# Pairing a minibinder with the strand edge of a CinA family protein

An exposed β-strand poses two chemical problems at once. Its backbone needs hydrogen-bond partners to replace water, while the nonpolar side chains around it need a complementary surface. This site, on a CinA family protein from Gemmatimonadota, presented both, with acidic residues at its margins.

Target sequence: MWASSRASWRAAIRKRGSPLSRAAATLIDSLRERGHTLVLAESCTGGLIGAALTAVPGASEVLWGGLISYDDAAKRALLKVSEASLRRHGAVSRAVAEEMAAGARRVAESTWAIAVTGIAGPSGGSADKPVGTVWIAHDGPSRDARRHLFGGSRDEIREAAALEAMRWLDSRL

Starting minibinder, 68 residues: SDDIEADEVVISAKAKGKNLFLIYNDKGKKVNFYVYSLEKNKLLLRIFLGDDDYSEKILSLLLEFIKS

A model of the two together, with the target as the first chain:
Amino acid sequence: MWASSRASWRAAIRKRGSPLSRAAATLIDSLRERGHTLVLAESCTGGLIGAALTAVPGASEVLWGGLISYDDAAKRALLKVSEASLRRHGAVSRAVAEEMAAGARRVAESTWAIAVTGIAGPSGGSADKPVGTVWIAHDGPSRDARRHLFGGSRDEIREAAALEAMRWLDSRL
Amino acid sequence: SDDIEADEVVISAKAKGKNLFLIYNDKGKKVNFYVYSLEKNKLLLRIFLGDDDYSEKILSLLLEFIKS
């Protein structure tokens, strides 16, 4: 009875958890099963991916940590994003997202990196890159980057970006 | 949270007139580094680590960044 009740309680918590909490738990479990490690390079999400992952018990076994950049100087200095890419393509671009992921992976020496850069709003959008434009990249045994246009408020855009970043990497493991 | 706890270490440096502050704490094994610019009145970077094994390497990289 007590073991069954405890198992039921854990299942209920996972079932009732937020989409972010469930995606984080799934990704941590998938990485742990493979003996893989992860680093994050966040910008527009402001640490939301890191918050979701670190809330998972045992996350430190696979999660190195993360770098949250609020300024292009930090992207250049620590993540080694090229000045040329920032000038030519802007911070919200395929090139910068890929360079952020690769840079973070070099710093952490992790199996994987996730990078997210985008325009969460409410301002900062343009015709070419409206509010909600987010580039998500990963680097590791394979690498890829994808552009998204998320809708809603700043918080909704940030949450959607964090959720997609975790789910997409999990699907590529 | 963004709260700075009592056992924080604050290192400030001027680099080419930029007035950068490195603020970090090592409470338990939760290591966070913050780089703040007075010139821009803005947080530039936060680094959090799942384990303190890499804290010395990261501190060295940040000190090089601040002094550059």

No affinity was measured here; all structures and outcomes were computed predictions.

In the starting model, the binder's fourth strand and the following loop ran along the target strand. Binder L44, R46, F48 and G50 formed backbone hydrogen bonds with target Y70, I68, G66 and W64, respectively, while the binder's helix lay against target W64, A77 and L78. Each candidate was made from, and compared with, the best design so far, called the reference.

## The paired strand and its neighbouring helix

Candidate 1 combined F48->M and Y54->F, a probable large impairment of binding. Binder F48 had rested against target G50, T54, G65, G66 and I68, and binder Y54 against target W64. The variant had no reliable pose. A flexible methionine may have covered that glycine-rich surface less well than a flat ring, but its effect could not be separated from the loss of the tyrosine hydroxyl.

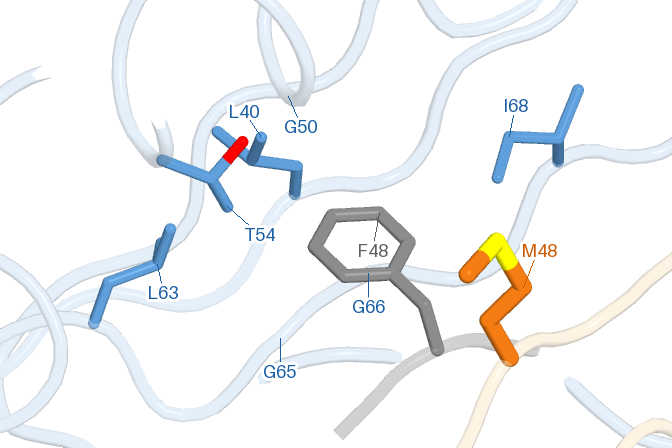
F48->M is overlaid on the reference pose, with the old side chain gray, the new one orange, and target residues including T54, G66 and I68 blue. The close-ups each come from a single predicted structure, whose polar contacts are dashed; some don't hold up in repeat predictions, and the text doesn't count them.

In the modelling, candidate 2, F48->L, appeared to compromise binding severely. No dependable complex emerged. Leucine kept the position nonpolar, so the size or shape of phenylalanine probably mattered over target G65 and G66.

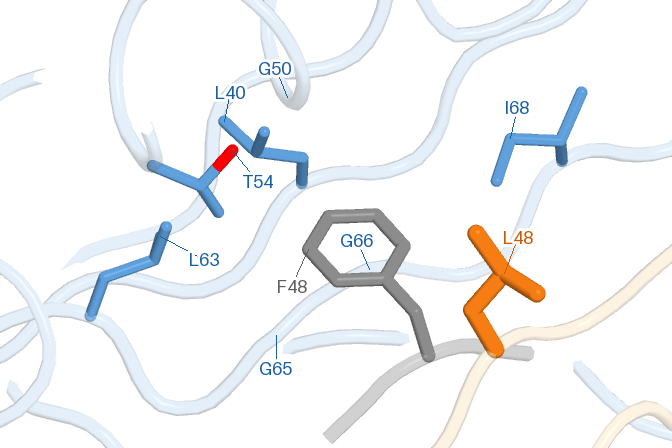
F48->L is overlaid on the reference pose near target T54, G65, G66 and I68.

With K57->V and F65->G in candidate 3, predicted affinity was far lower. Binder K57 had made a salt bridge with target E109 and a hydrogen bond to the backbone of target V107, while binder F65 had covered target A77 and L78. The new placement was uncertain. Valine lacks the charged amine, and glycine both removes the ring and tends to weaken helices, so either could have contributed.

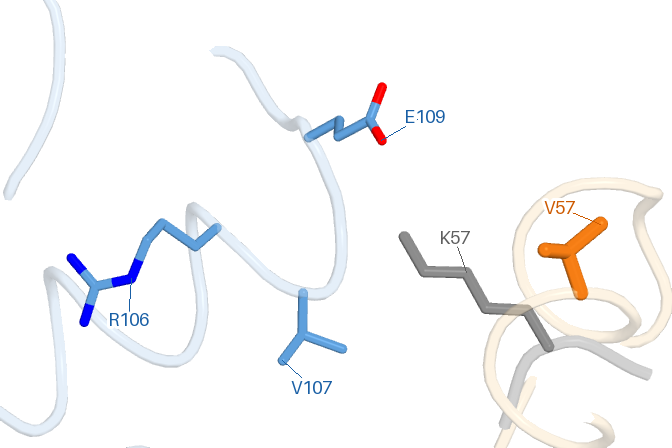
K57->V is superimposed on the reference pose beside target R106, V107 and E109.

The computed outcome for candidate 4, L20->K with G50->L, was a large loss. Binder L20, on the second strand, had made no stable target contact, whereas binder G50 had bonded to the backbone of target W64. Lysine might have disturbed the binder's own fold, but with two substitutions and no trustworthy pose, the cause remained open.

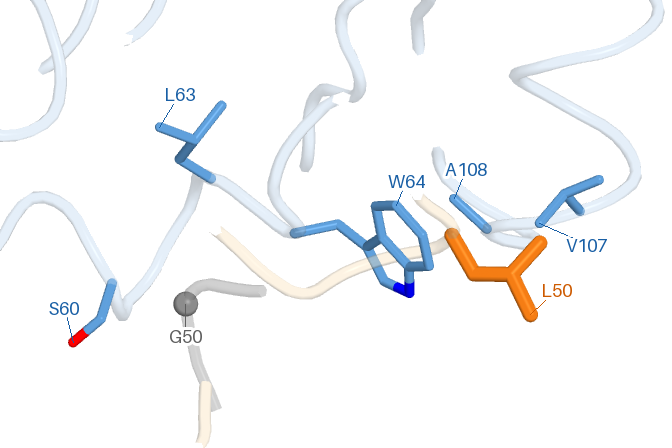
G50->L is overlaid on the reference pose near target S60, L63 and W64.

Candidate 5, the L44->S variant, was predicted to bind much less strongly than the reference. Binder L44 had paired with the backbone of target Y70 and leaned on target D71. Serine could in principle make the same backbone bond, yet no clear binding mode survived, suggesting that leucine's bulk helped hold the strand in position.

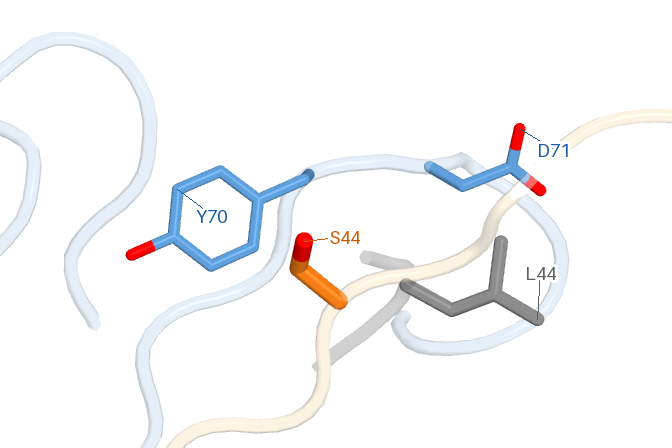
L44->S is superimposed on the reference pose beside target Y70 and D71.

Candidate 6 carried R46->A, and its expected affinity was sharply lowered. Binder R46 had met target I68 through both backbone pairing and packing. The variant could not be placed reliably. Alanine may have offered too little surface, although the positive charge was also removed.

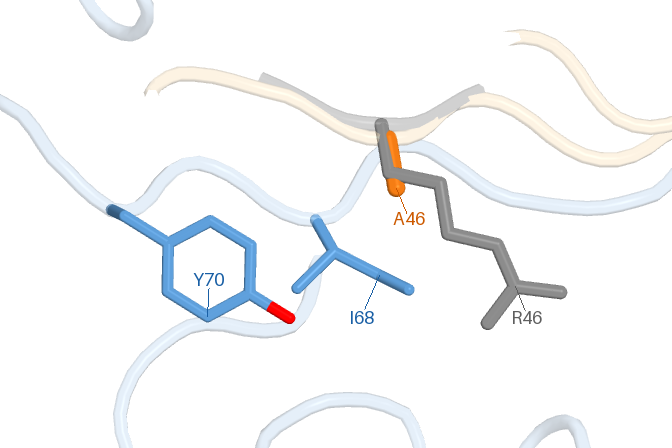
R46->A is shown with target I68 and Y70.

Candidate 7 introduced R46->M, a probable severe impairment. Its pose was also unresolved. Methionine had the length to lie against target I68, so a short side chain could not explain both results. Arginine's polar end or particular shape may have mattered.

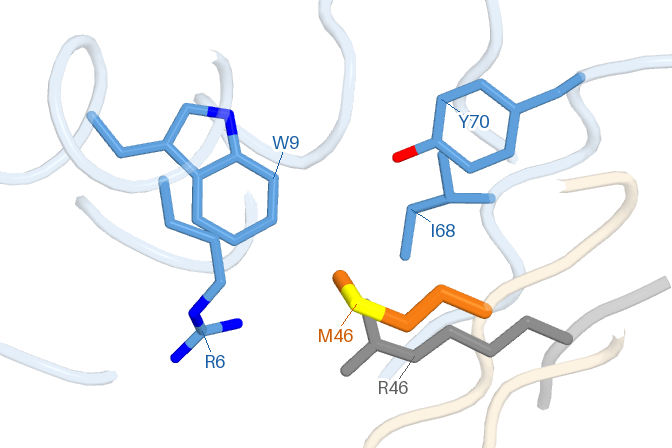
R46->M is shown among target R6, W9, I68 and Y70.

By computation, L43->Y with I58->K in candidate 8 appeared to weaken binding greatly. Binder L43 had touched target Y70, and binder I58 had nestled against target W64. No convincing arrangement replaced these contacts. Crowding by tyrosine and placing a charge in nonpolar packing were both plausible causes.

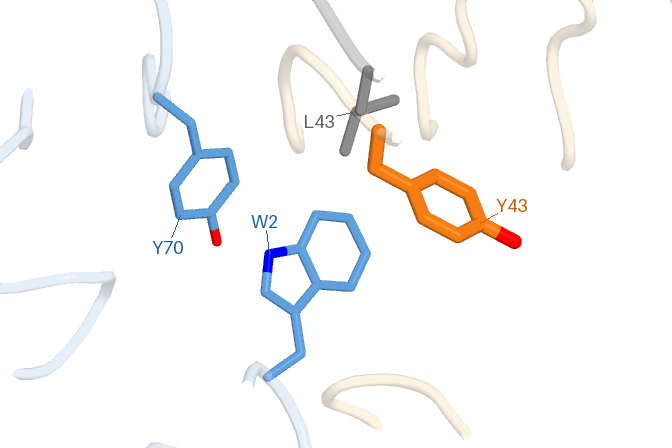
L43->Y appears beside target W2 and Y70.

Once Y54->V and L61->R were in candidate 9, modelled affinity was much lower. Binder Y54 had contacted target W64, while binder L61 had only grazed target L78. The variant's geometry was uncertain, but shrinking one side chain and charging another may have spoiled this largely nonpolar helix face.

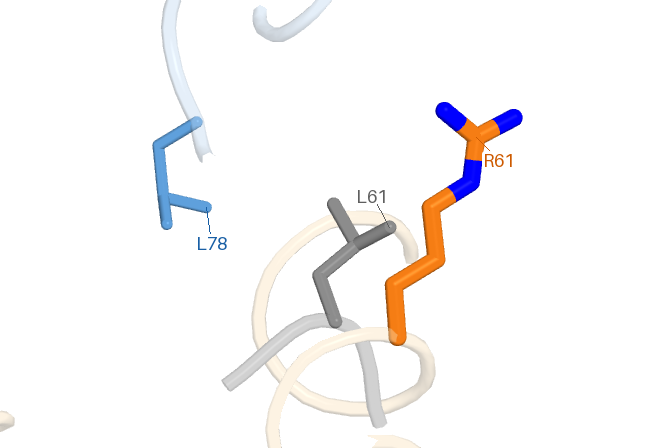
L61->R is overlaid on the reference pose beside target L78.

For candidate 10, I47->R, the predicted result was a heavy loss against the reference. Binder I47 had packed against target L67 in the middle of the paired strand, and no secure pose remained. Isoleucine suits both strands and nonpolar neighbours, whereas arginine probably brought a charge that was costly to shield from water.

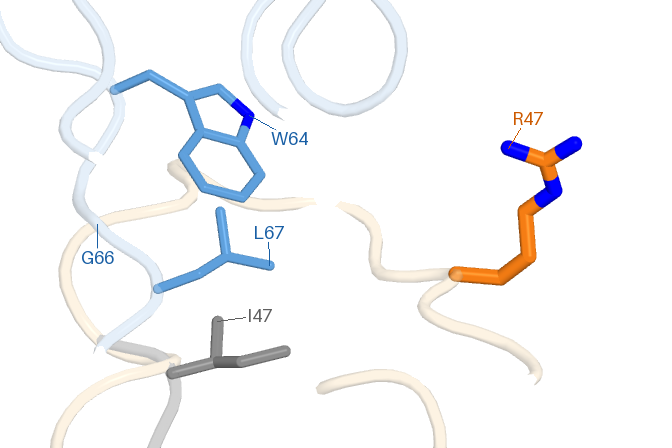
I47->R is superimposed on the reference pose near target W64, G66 and L67.

## The loop between strand and helix

Candidate 11, the G50->M variant, was predicted to bind far more strongly than the reference. Binder M50 kept glycine's backbone bond to target W64 and added packing against target T54, A59, S60, L63 and W64. Its flexible, nonpolar side chain apparently filled unused surface without disturbing the pairing. Glycine was therefore not required here, and the loss in candidate 4 could have reflected leucine's branched shape or the accompanying lysine. G50->M was carried forward in the new reference.

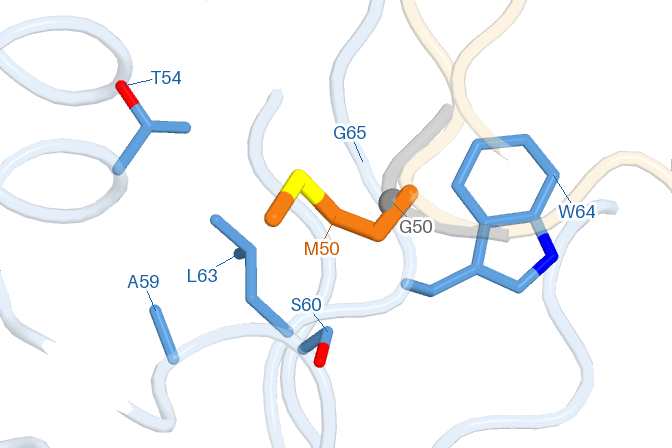
G50->M is shown among target T54, A59, S60, L63 and W64.

## The middle of the strand and the helix surface

Candidate 12 paired R46->V with K57->V, and computed affinity fell far below the new reference. Binder V46 retained the backbone bond and packing with target I68. Binder V57 touched target W64 but gave up lysine's bonds to target V107 and E109.

Elsewhere, binder E64 gained a salt bridge with target K80 and binder F65 reached target A74, while binder I58 and L62 lost target W64 and L78, respectively. This suggested an unfavorable shift of the helix, although neither substitution was tested alone.

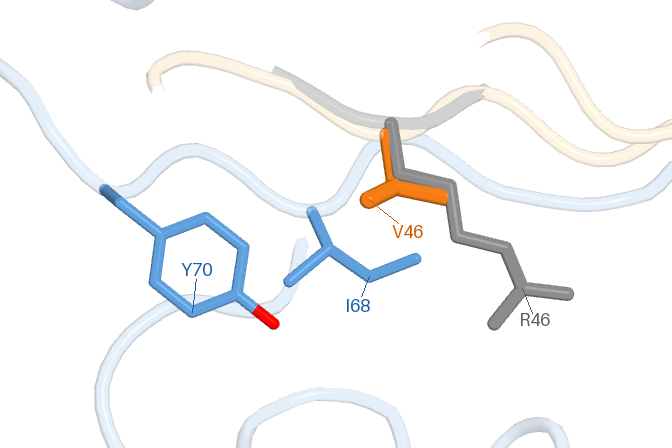
R46->V appears with target I68 and Y70.

Candidate 13 made the substitution E64->D, a probable wash for binding. Neither acidic side chain held a steady contact with the target, and the charge was conserved. Binder L61 lost its packing against target L78 at no evident cost. The reference stayed as it was.

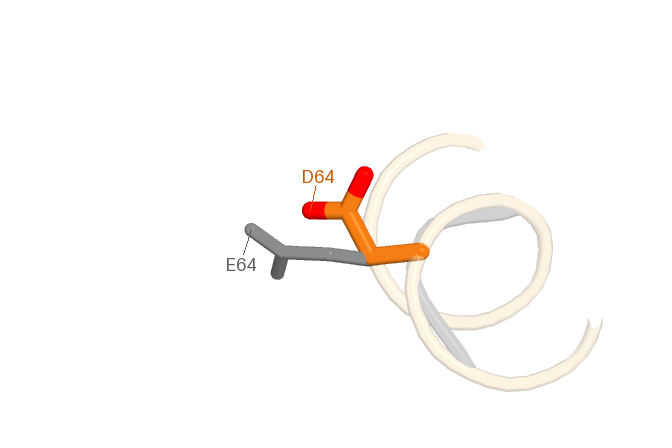
E64->D is shown with no target residue near enough to draw.

In the predictions, candidate 14, R46->H with Y54->H, appeared to boost binding. Binder H46 preserved the backbone bond and packing with target I68, and binder H54 still lay against target W64. Histidine's compact, polar ring may have suited either site, but the unchanged contacts did not explain the gain, and neither substitution could take sole credit. Both joined M50 in the reference.

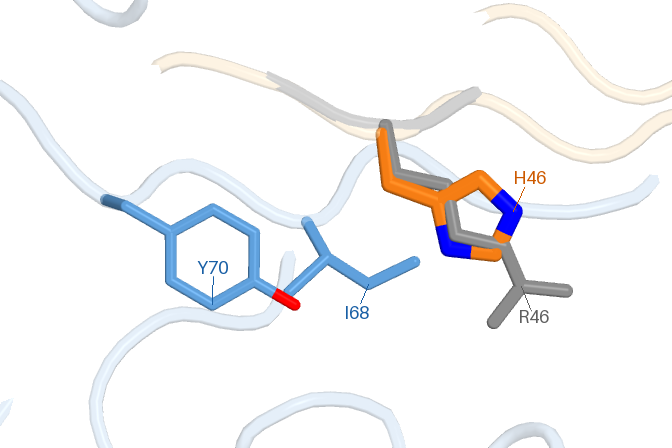
R46->H is shown beside target I68 and Y70.

## The outer loops and the start of the strand

With D7->R in candidate 15, expected affinity was far lower. Neither residue at this binder loop position made a lasting target contact. Nevertheless, binder K42 lost its hydrogen bond and packing with target Y70, and binder F48 lost target T54, while binder L45 gained target S69. The charge reversal may have acted indirectly, by a route the contacts did not reveal.

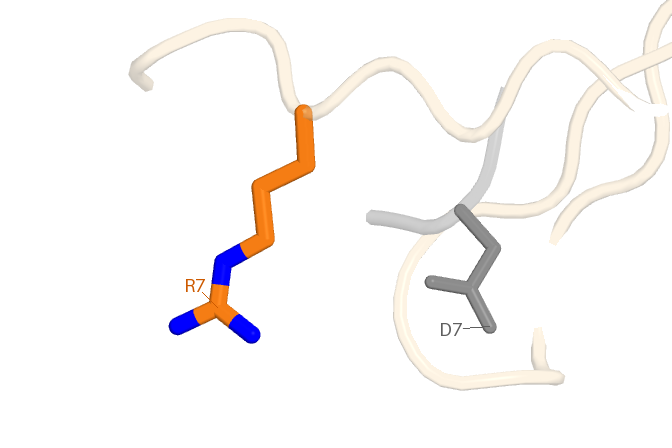
D7->R is shown with the old binder laid onto the new pose and no target residue close enough to draw.

The modelled outcome for candidate 16, K40->N with H46->I, was a loss. Binder N40 lacked lysine's salt bridge to target D71, whereas binder I46 kept both interactions with target I68 and added packing on target Y70. Binder K42 also lost its contacts with target Y70 and D71.

New packing of binder Y34, Y36 and L45 against target W2, M1 and S69, respectively, did not compensate. Losing the salt bridges to target D71 was a plausible cause, though the substitutions were not separated.

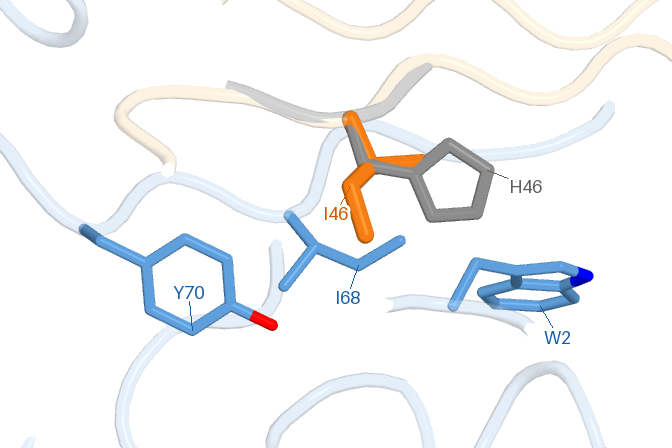
H46->I appears among target W2, I68 and Y70.

## The whole interface

Candidate 14 was the best design overall. It carried R46->H, G50->M and Y54->H, and was predicted to bind far better than the starting design, with a confidently modelled interface.

Final sequence: SDDIEADEVVISAKAKGKNLFLIYNDKGKKVNFYVYSLEKNKLLLHIFLMDDDHSEKILSLLLEFIKS

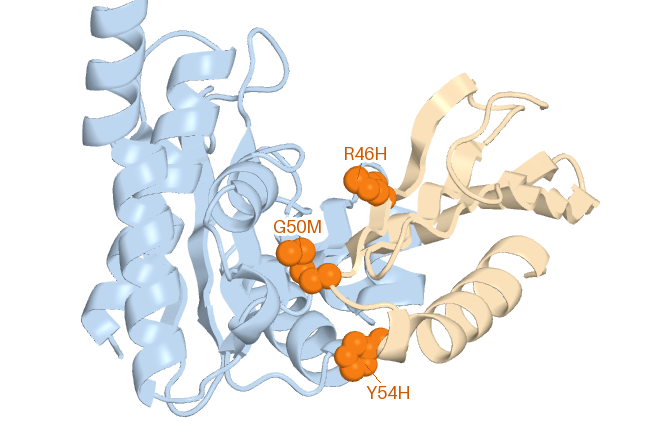
The final complex is shown with the target pale blue, the binder pale orange, and side chains that differ from the start as orange spheres.

The predictions favored backbone pairing through binder positions 44, 46, 48 and 50, supported by well-fitted side chains. The clearest preferences were leucine at 44, nonpolar isoleucine at 47, an aromatic ring at 48 and methionine at 50 reaching toward target A59, S60 and L63. Arginine or histidine served at binder position 46, with histidine favored in combination with H54.

Around that strand, the favored designs kept a ring at binder position 54 and nonpolar I58 against target W64, with binder L61, L62 and F65 over target L78. Binder lysines 40 and 42 met target D71, and lysine 57 met target E109. Support for these features was less direct, coming from contacts and paired substitutions.

The predictions argued against replacing binder F48 or residue 46 with the aliphatic side chains tried, shrinking L44 to serine, putting charge into the nonpolar contacts, or reversing the charge of binder D7. They favored added packing when it left the backbone pairing and flanking salt bridges intact.